Biochemist: How does a nanobody grip a site made mostly of loops, where exposed backbone and charged side chains lie among small hydrophobic patches? Polar groups that give up water need new partners. Our target is shikimate kinase from Comamonas, possibly just one domain of it.

The target sequence is: MPTRSIVIFGPRGCGKASQAARLQQHFGLSKVYDTDCEGLTSARQLPRHDTLILANTQPQHCPVRSMSFEQAVRQMAQAPNHAHG

The starting nanobody is: QVQLVESGGGVVQPGRSLRLSCAASGSGYFILETGWYRQAPGKQRELVASIATLSDRTNYADSVKGRFTISRDNSKNTMYLQMNSLKPEDTAVYYCYAKAYNLDDEDYDDDYDYWGQGTQVTVSS

The predicted pose of the binder on its target:
Amino acid sequence: MPTRSIVIFGPRGCGKASQAARLQQHFGLSKVYDTDCEGLTSARQLPRHDTLILANTQPQHCPVRSMSFEQAVRQMAQAPNHAHG
Amino acid sequence: QVQLVESGGGVVQPGRSLRLSCAASGSGYFILETGWYRQAPGKQRELVASIATLSDRTNYADSVKGRFTISRDNSKNTMYLQMNSLKPEDTAVYYCYAKAYNLDDEDYDDDYDYWGQGTQVTVSS
């Protein structure tokens, strides 16, 4: 079963795009969808699985789970080894 | 379902300003994009301005850039269109618009388009 996508939200320029690879590894996701670069104007563009979705605002009523970038960074800081080795 | 209610239309002289408001209400939806379209008599409905809800990116028709500004107040679930330096060619019925998922639809295959009833803006001497 593919991992469910997650929306990571935070103000433009907060660092979420530069940390995307770490976030992908932390949540076990193989794809990135940056709404600032690619837009989101259709239901079919909202990836439900295996995707780190980057947003500039907290989603309202979004069917995909979400977490603030700040909270995600705190989780990564508490996680054991990235498993890079 | 989404209901959209516009206000703020009217008759004004060229060069003046109007501010349109669109209040969204209802439940069971996730709005992807919202904005304003307009339709003059005998013309096709055209996009005026839009804003994407996750990215906050805006898009404007070339004919209104620099004169119109779209904004949102999320605490009131309301969207605004500030229309400055109005011209006779801005005369049209303006429609509030939202593209949204219906959260009760487990499929998520298609967006649904929601429209307000429209508000008339007339710019004439």
């Amino acid at each position: 079963m593919p991992t469910r996508s997650i929306v990571i939200f935070g103000p433009r320029g907060c660092g979420k795009a530069s940390q995307a690879a770490r976030l992908q590894q932390h949540f076990g996701l193989s794809k990135v969808y940056d709404t600032d670069c690619e837009g989101l104007t259709s239901a079919r563009q909202l990836p439900r699985h295996d995707t780190l979705i980057l947003a500039n605002t907290q989603p309202q009523h979004c069917p995909v789970r979400s977490m603030s970038f700040e909270q995600a960074v705190r989780q990564m800081a508490q996680a054991p080894n990235h498993a890079h080795g | 379902q989404v209901q959209l209610v516009e206000s703020g239309g009217g008759v004004v002289q060229p060069g003046r300003s109007l501010r349109l408001s669109c209040a969204a209400s209802g439940s069971g939806y996730f709005i992807l994009e919202t904005g304003w379209y307009r339709q003059a008599p005998g013309k096709q409905r055209e996009l005026v301005a839009s804003i994407a809800t996750l990215s906050d990116r805006t898009n404007y028709a070339d004919s209104v850039k620099g004169r119109f500004t779209i904004s949102r107040d999320n605490s009131k679930n309301t969207m605004y269109l500030q229309m400055n330096s109005l011209k006779p060619e801005d005369t049209a019925v303006y429609y509030c618009y939202a593209k949204a998922y219906n959260l009760d639809d487990e499929d998520y295959d298609d967006d649904y388009d929601y429209w307000g009833q429209g508000t008339q803006v007339t710019v004439s001497s």

Structural biologist: Every structure and binding effect here is a computational prediction, with no experimental measurement behind it. Numbering runs sequentially along each chain, without an antibody scheme. Each step is compared with the parent, the best design so far.

Biochemist: The first step changes the binder's phenylalanine 30 to tryptophan, tyrosine 101 to arginine and leucine 103 to methionine. What do the originals touch?

Structural biologist: All reach target Pro63. Phe30, in CDR1, also meets His61 and Cys62, while in CDR3 Tyr101 meets Ala43 and Leu103 meets His61. The variant is predicted to bind more weakly, and it has no reliable placement. Extra bulk or charge may disturb the patch around Pro63, but the mutations cannot be judged separately.

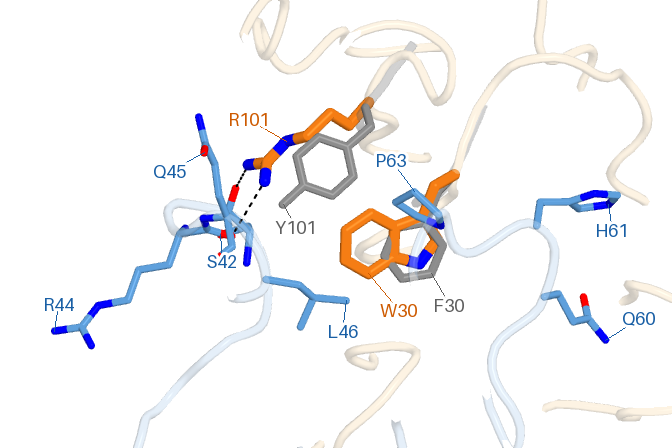
Phenylalanine 30 to tryptophan and tyrosine 101 to arginine near target Ser42, His61 and Pro63, with old side chains gray, new ones orange and target residues blue. The close-ups each come from a single predicted structure, whose polar contacts are dashed; the text counts only contacts that most of the models share.

Biochemist: What about serine 55 to glycine, in CDR2?

Structural biologist: Ser55 rests against target Thr35 and hydrogen-bonds through its backbone to Arg12 and Asn56. Predicted binding is weaker, with no dependable pose. Glycine keeps those backbone groups, but its flexibility may make them harder to hold in position.

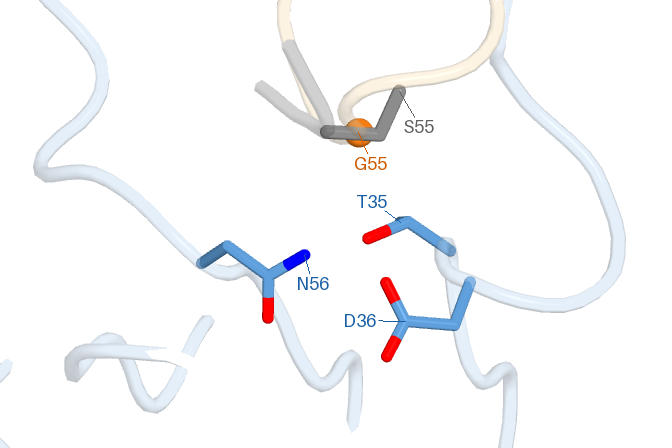
Serine 55 to glycine, with target Thr35, Asp36 and Asn56.

Biochemist: And phenylalanine 30 to valine?

Structural biologist: The ring lies along target His61, Cys62 and Pro63. This mutation is expected to hurt, and the complex is left uncertain. Valine is hydrophobic too, but probably too short to cover that stretch.

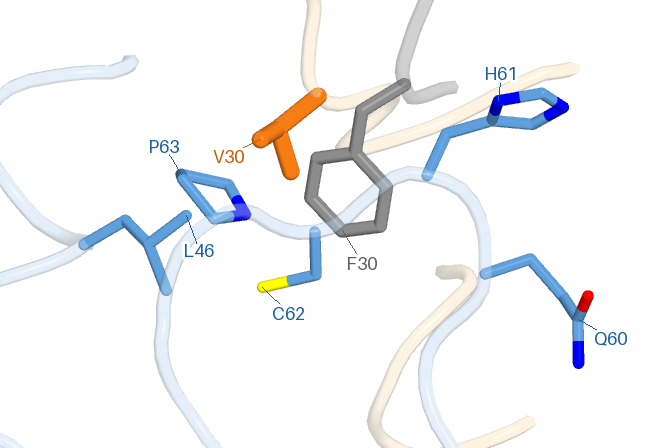
Phenylalanine 30 to valine, with target His61, Cys62 and Pro63.

Biochemist: Next is alanine 52 to glutamine, in CDR2.

Structural biologist: Ala52 has no lasting contact with the target. Predicted affinity rises, so this becomes the parent. Gln52 hydrogen-bonds to the backbone of target Leu40, and binder Asn74 now touches Gln60. The longer, polar side chain apparently reaches a partner that a methyl group cannot.

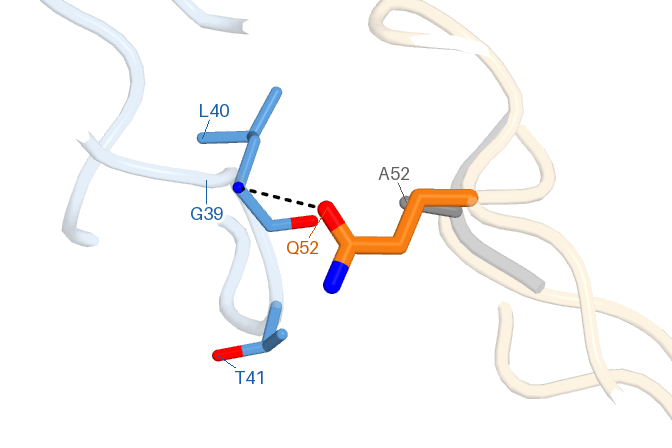
Alanine 52 to glutamine, with target Gly39, Leu40 and Thr41.

Biochemist: What happens on changing leucine 54 to glycine?

Structural biologist: In CDR2, Leu54 nestles among target Thr35, Leu40, Ala55 and Pro59, while its backbone pairs with those of Asn56 and Thr57. The variant is predicted to bind far more weakly, and no trustworthy pose emerges. Removing the side chain likely empties a hydrophobic niche and loosens the backbone pairing.

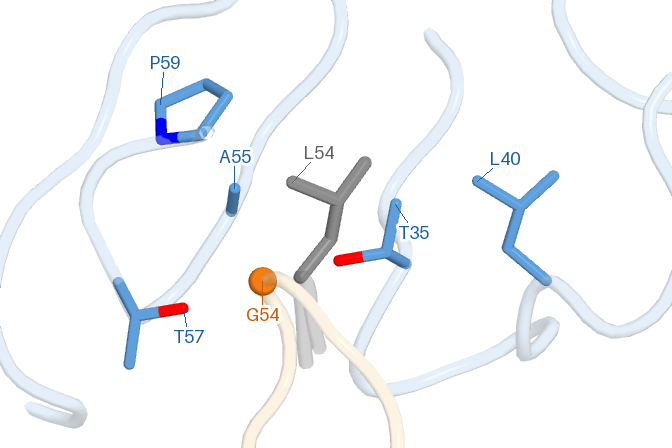
Leucine 54 to glycine, overlaid on the parent's pose, with target Thr35, Leu40, Ala55 and Pro59.

Biochemist: Now take aspartate 56 to glycine, tyrosine 101 to leucine and aspartate 110 to glutamate together.

Structural biologist: Asp56 touches target Thr57, Tyr101 touches Ala43, and Asp110, in CDR3, has no steady partner. The combination is expected to help, and it is carried forward. Gly56 lets go of the target, Leu101 spans Ala43 and Pro63, and Glu110 grazes Ala43 and Arg44. Binder Asp107 gains a backbone hydrogen bond to Arg48, while Leu32 trades target Leu40 for Thr41. Leucine may fit its nonpolar neighbours better, though no single mutation can take the credit.

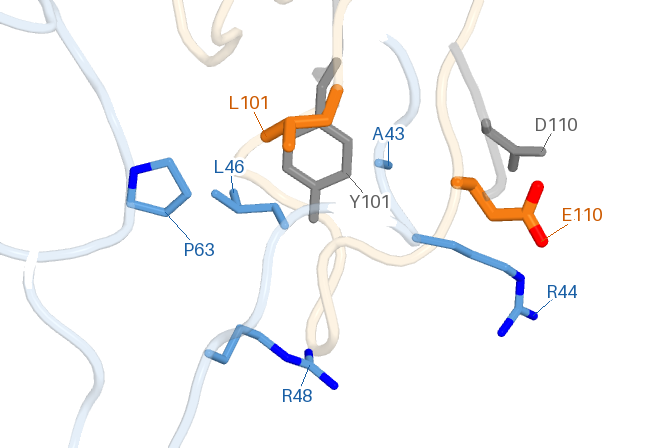
Tyrosine 101 to leucine and aspartate 110 to glutamate, with target Ala43, Arg44 and Pro63.

Biochemist: How about phenylalanine 30 to tyrosine, tyrosine 108 to glutamine and aspartate 109 to glycine?

Structural biologist: Phe30 covers target Gln60 through Pro63. In CDR3, Tyr108 leans on Pro63, and Asp109 brushes Ala43 and Arg44. Predicted affinity falls. The nanobody docks differently, with Tyr30 against target Pro11, Cys14 and Phe69, Gln108 hydrogen-bonded to Gln19, and the Gly109 backbone bonded to Arg74. Altering both rings around Pro63 may undermine the original arrangement.

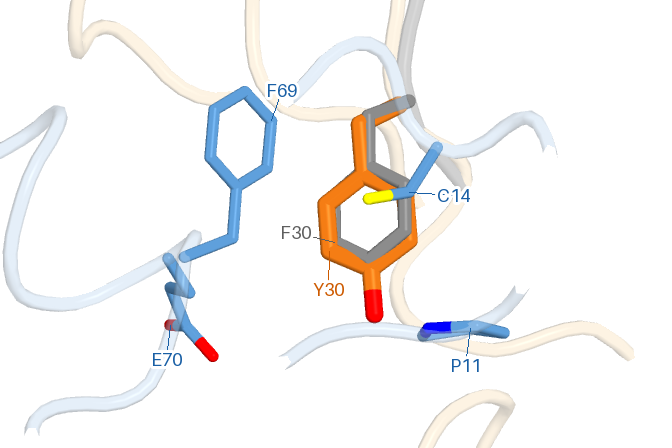
Phenylalanine 30 to tyrosine, with the parent overlaid on the new pose, near target Pro11, Cys14 and Phe69.

Biochemist: What does leucine 103 to serine do?

Structural biologist: Leu103 currently touches target Pro63. The variant is predicted to bind more tightly and becomes the parent. Ser103 keeps that contact, and binder Tyr108 now lies against Leu46 and hydrogen-bonds to its backbone, although Phe30 loses Gln60. A smaller, polar residue may let CDR3 settle more favorably.

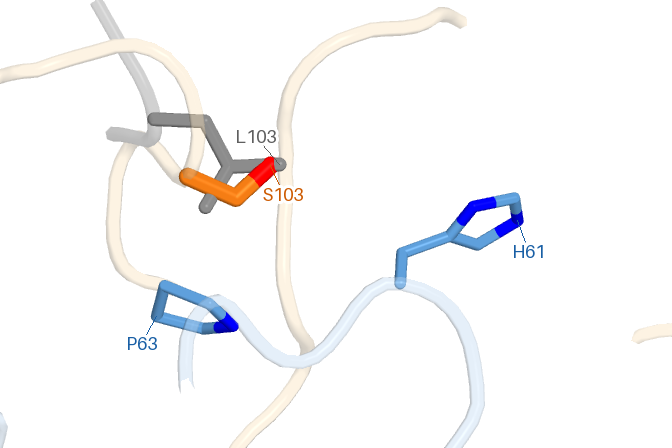
Leucine 103 to serine, with target His61 and Pro63.

Biochemist: Then comes threonine 53 to valine, in CDR2.

Structural biologist: The Thr53 backbone hydrogen-bonds to target Thr57. Predicted binding is much weaker. That bond survives, but binder Leu32 and Glu33 lose Thr41, and Tyr108 no longer rests on Leu46. Valine has nearly threonine's shape, so the missing hydroxyl may help organize the binder's loops. The local contacts do not explain the drop.

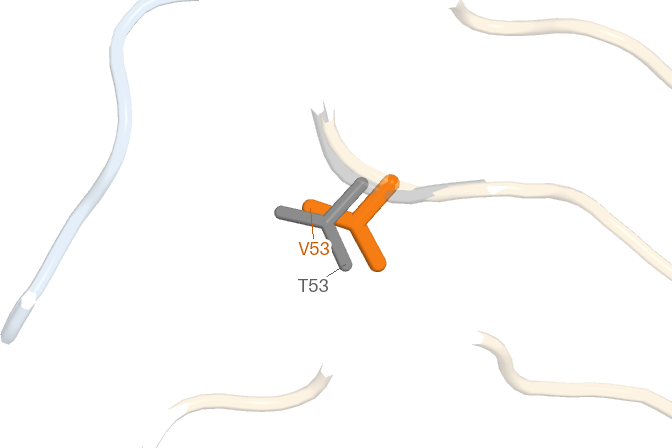
Threonine 53 to valine, with no target residue near enough to draw.

Biochemist: Suppose we combine leucine 32 to tyrosine, leucine 54 to asparagine and serine 55 to threonine.

Structural biologist: Leu32, in CDR1, touches target Thr41 and Ser42. Leu54 sits among Thr35, Ala55 and Pro59, and Ser55 bonds to Arg12 and Asn56. The set is expected to hurt badly, and the binder finds no convincing position. A polar amide in Leu54's niche is a plausible cause, but either added bulk could contribute.

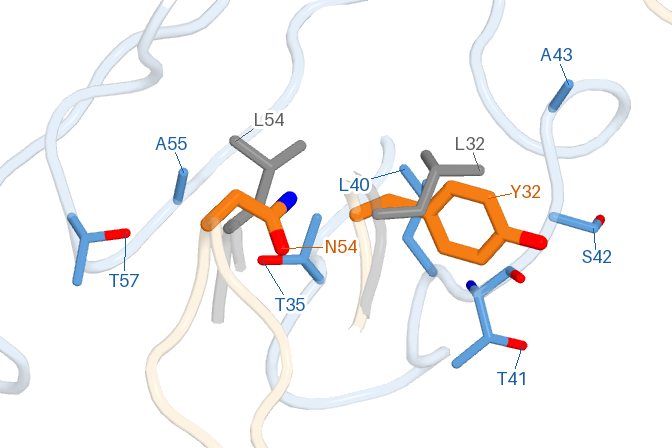
Leucine 54 to asparagine and leucine 32 to tyrosine, overlaid on the parent's pose, with target Thr35, Thr41, Ser42 and Ala55.

Biochemist: And lysine 99 to glutamine, in CDR3?

Structural biologist: Lys99 only skims target Thr41. Predicted affinity falls sharply, and the pose becomes unreliable. So light a contact cannot account for that; perhaps the lysine supports the shape of the acidic CDR3.

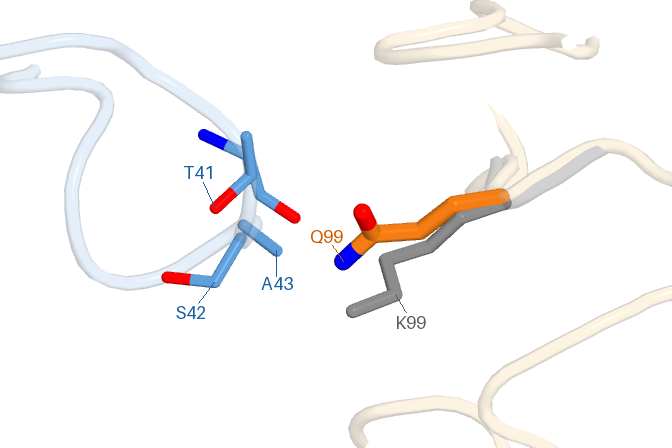
Lysine 99 to glutamine, overlaid on the parent's pose, with target Thr41, Ser42 and Ala43.

Biochemist: What about phenylalanine 30 to tyrosine by itself?

Structural biologist: In this parent, Phe30 contacts target Pro59, His61, Cys62 and Pro63. The variant is predicted to bind much more weakly. Yet Tyr30 keeps those neighbours and adds Gln60, so contacts alone do not explain it. The hydroxyl may lose its water without finding a hydrogen-bond partner.

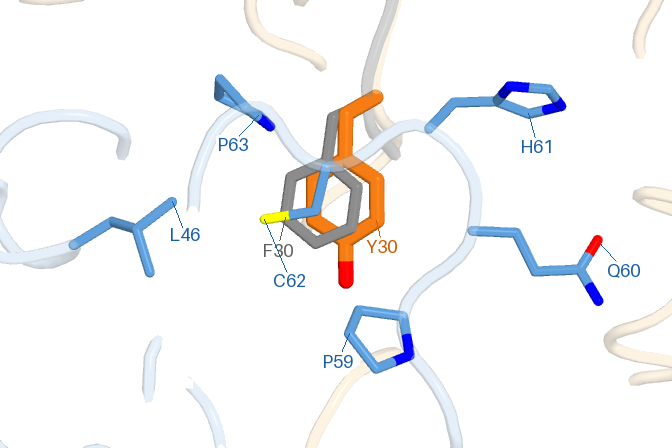
Phenylalanine 30 to tyrosine, with target Leu46 and Pro59 through Pro63.

Biochemist: How does leucine 54 to aspartate fare?

Structural biologist: Leu54 still lies against target Thr35, Ala55 and Pro59, beside the backbone pairing. Predicted binding is far weaker, with no credible docking. Burying a carboxylate is costly. Together with the glycine result, this suggests that the niche needs hydrophobic bulk.

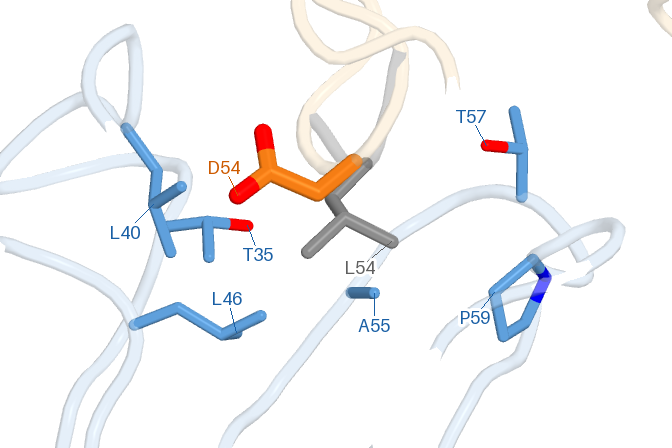
Leucine 54 to aspartate, overlaid on the parent's pose, with target Thr35, Ala55 and Pro59.

Biochemist: Next, aspartate 105 to alanine, in CDR3.

Structural biologist: Asp105 makes no persistent target contact. The mutation is expected to hurt considerably. Ala105 just reaches target Arg48, while binder Gln52 loses its bond to Leu40, and Leu32 and Glu33 leave Thr41. The aspartate may shape the loop or offer longer-range attraction to target arginines, but the cause is unclear.

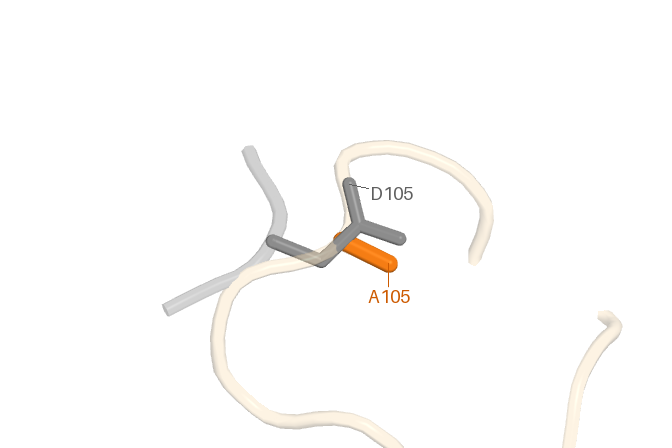
Aspartate 105 to alanine, with no target residue close enough to show.

Biochemist: What of phenylalanine 30 to tyrosine with serine 103 to valine and aspartate 107 to leucine?

Structural biologist: Phe30 lies on target Pro59 and His61 through Pro63, Ser103 touches Pro63, and Asp107 lightly meets Arg48. Predicted affinity falls steeply. Tyr30 exchanges Pro59 for Leu46, Val103 stays on Pro63, and Leu107 has no steady partner. Binder Leu32, Glu33 and Gln52 all lose Thr41. Tyr30 alone already carries a large predicted penalty, so the other mutations are hard to judge.

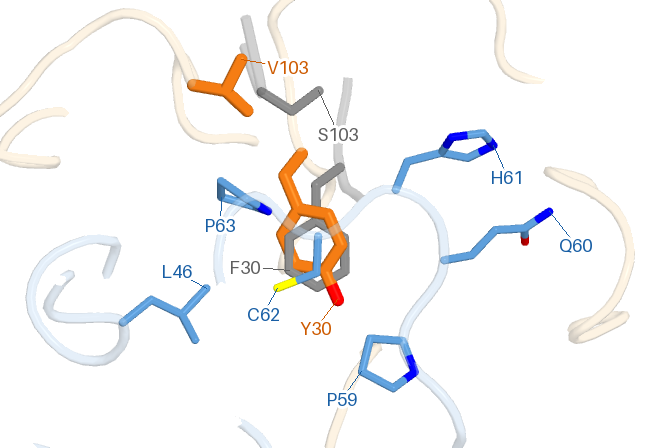
Phenylalanine 30 to tyrosine and serine 103 to valine, with target Leu46, His61 and Pro63.

Biochemist: And glutamate 106 to tyrosine, in CDR3?

Structural biologist: Glu106 hydrogen-bonds through its backbone to target Arg48. The variant is predicted to bind more weakly. Tyr106 keeps that bond, but binder Tyr108 loses its bond to Leu46, Glu33 leaves Thr41, and Arg57 leaves Asp36. Losing a negative charge near an arginine may outweigh fresh contacts from binder Asn74 and Asn77 to Gln60 and His61.

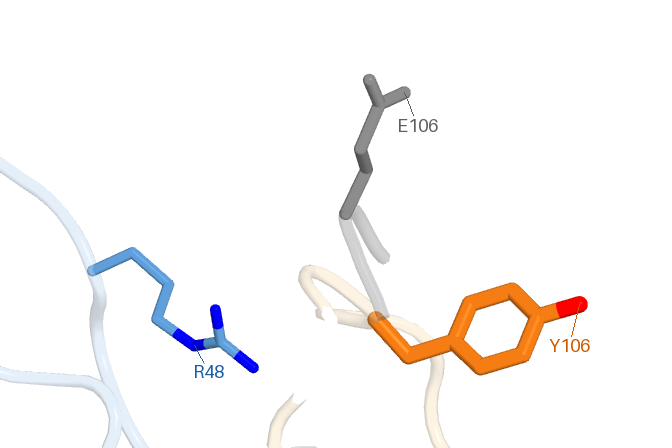
Glutamate 106 to tyrosine, with the parent overlaid on the new pose, beside target Arg48.

Biochemist: Which design comes out best overall?

Structural biologist: The parent from step eight, carrying Gln52, Gly56, Leu101, Ser103 and Glu110. It is predicted to bind much more tightly than the starting nanobody, and its interface is modelled with confidence.

Its sequence is: QVQLVESGGGVVQPGRSLRLSCAASGSGYFILETGWYRQAPGKQRELVASIQTLSGRTNYADSVKGRFTISRDNSKNTMYLQMNSLKPEDTAVYYCYAKALNSDDEDYDEDYDYWGQGTQVTVSS

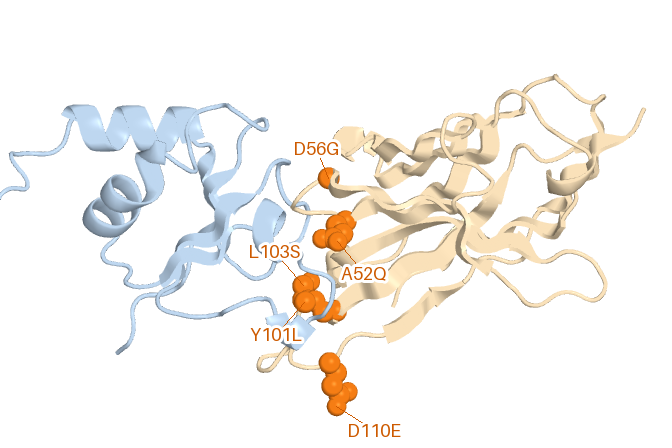
The whole final complex, with the target pale blue, the binder pale orange and side chains that differ from the start as orange spheres.

Biochemist: So what does this target want from a binder?

Structural biologist: The predictions favor hydrophobic anchors surrounded by hydrogen bonds involving backbone. Binder Leu54 fills the niche by target Thr35, Ala55 and Pro59, while the backbone from Thr53 to Ser55 engages Arg12, Asn56 and Thr57. Position 30 prefers phenylalanine's plain ring against Pro59 and His61 through Pro63. Position 52 benefits from a polar side chain long enough to reach the Leu40 backbone.

In CDR3, the predictions favor a small serine at 103, with Leu101 and Tyr108 also meeting target Pro63, though those two are never changed alone. They also favor keeping the acidic Asp105 and Glu106, in the loop that faces Arg48.

The things to avoid are glycine at 54 or 55, a carboxylate at 54, and a shorter or hydroxylated side chain at 30. Thr53, Lys99 and Asp105 are best left alone as well: their side chains make little or no target contact, yet the replacements tried bring large predicted losses.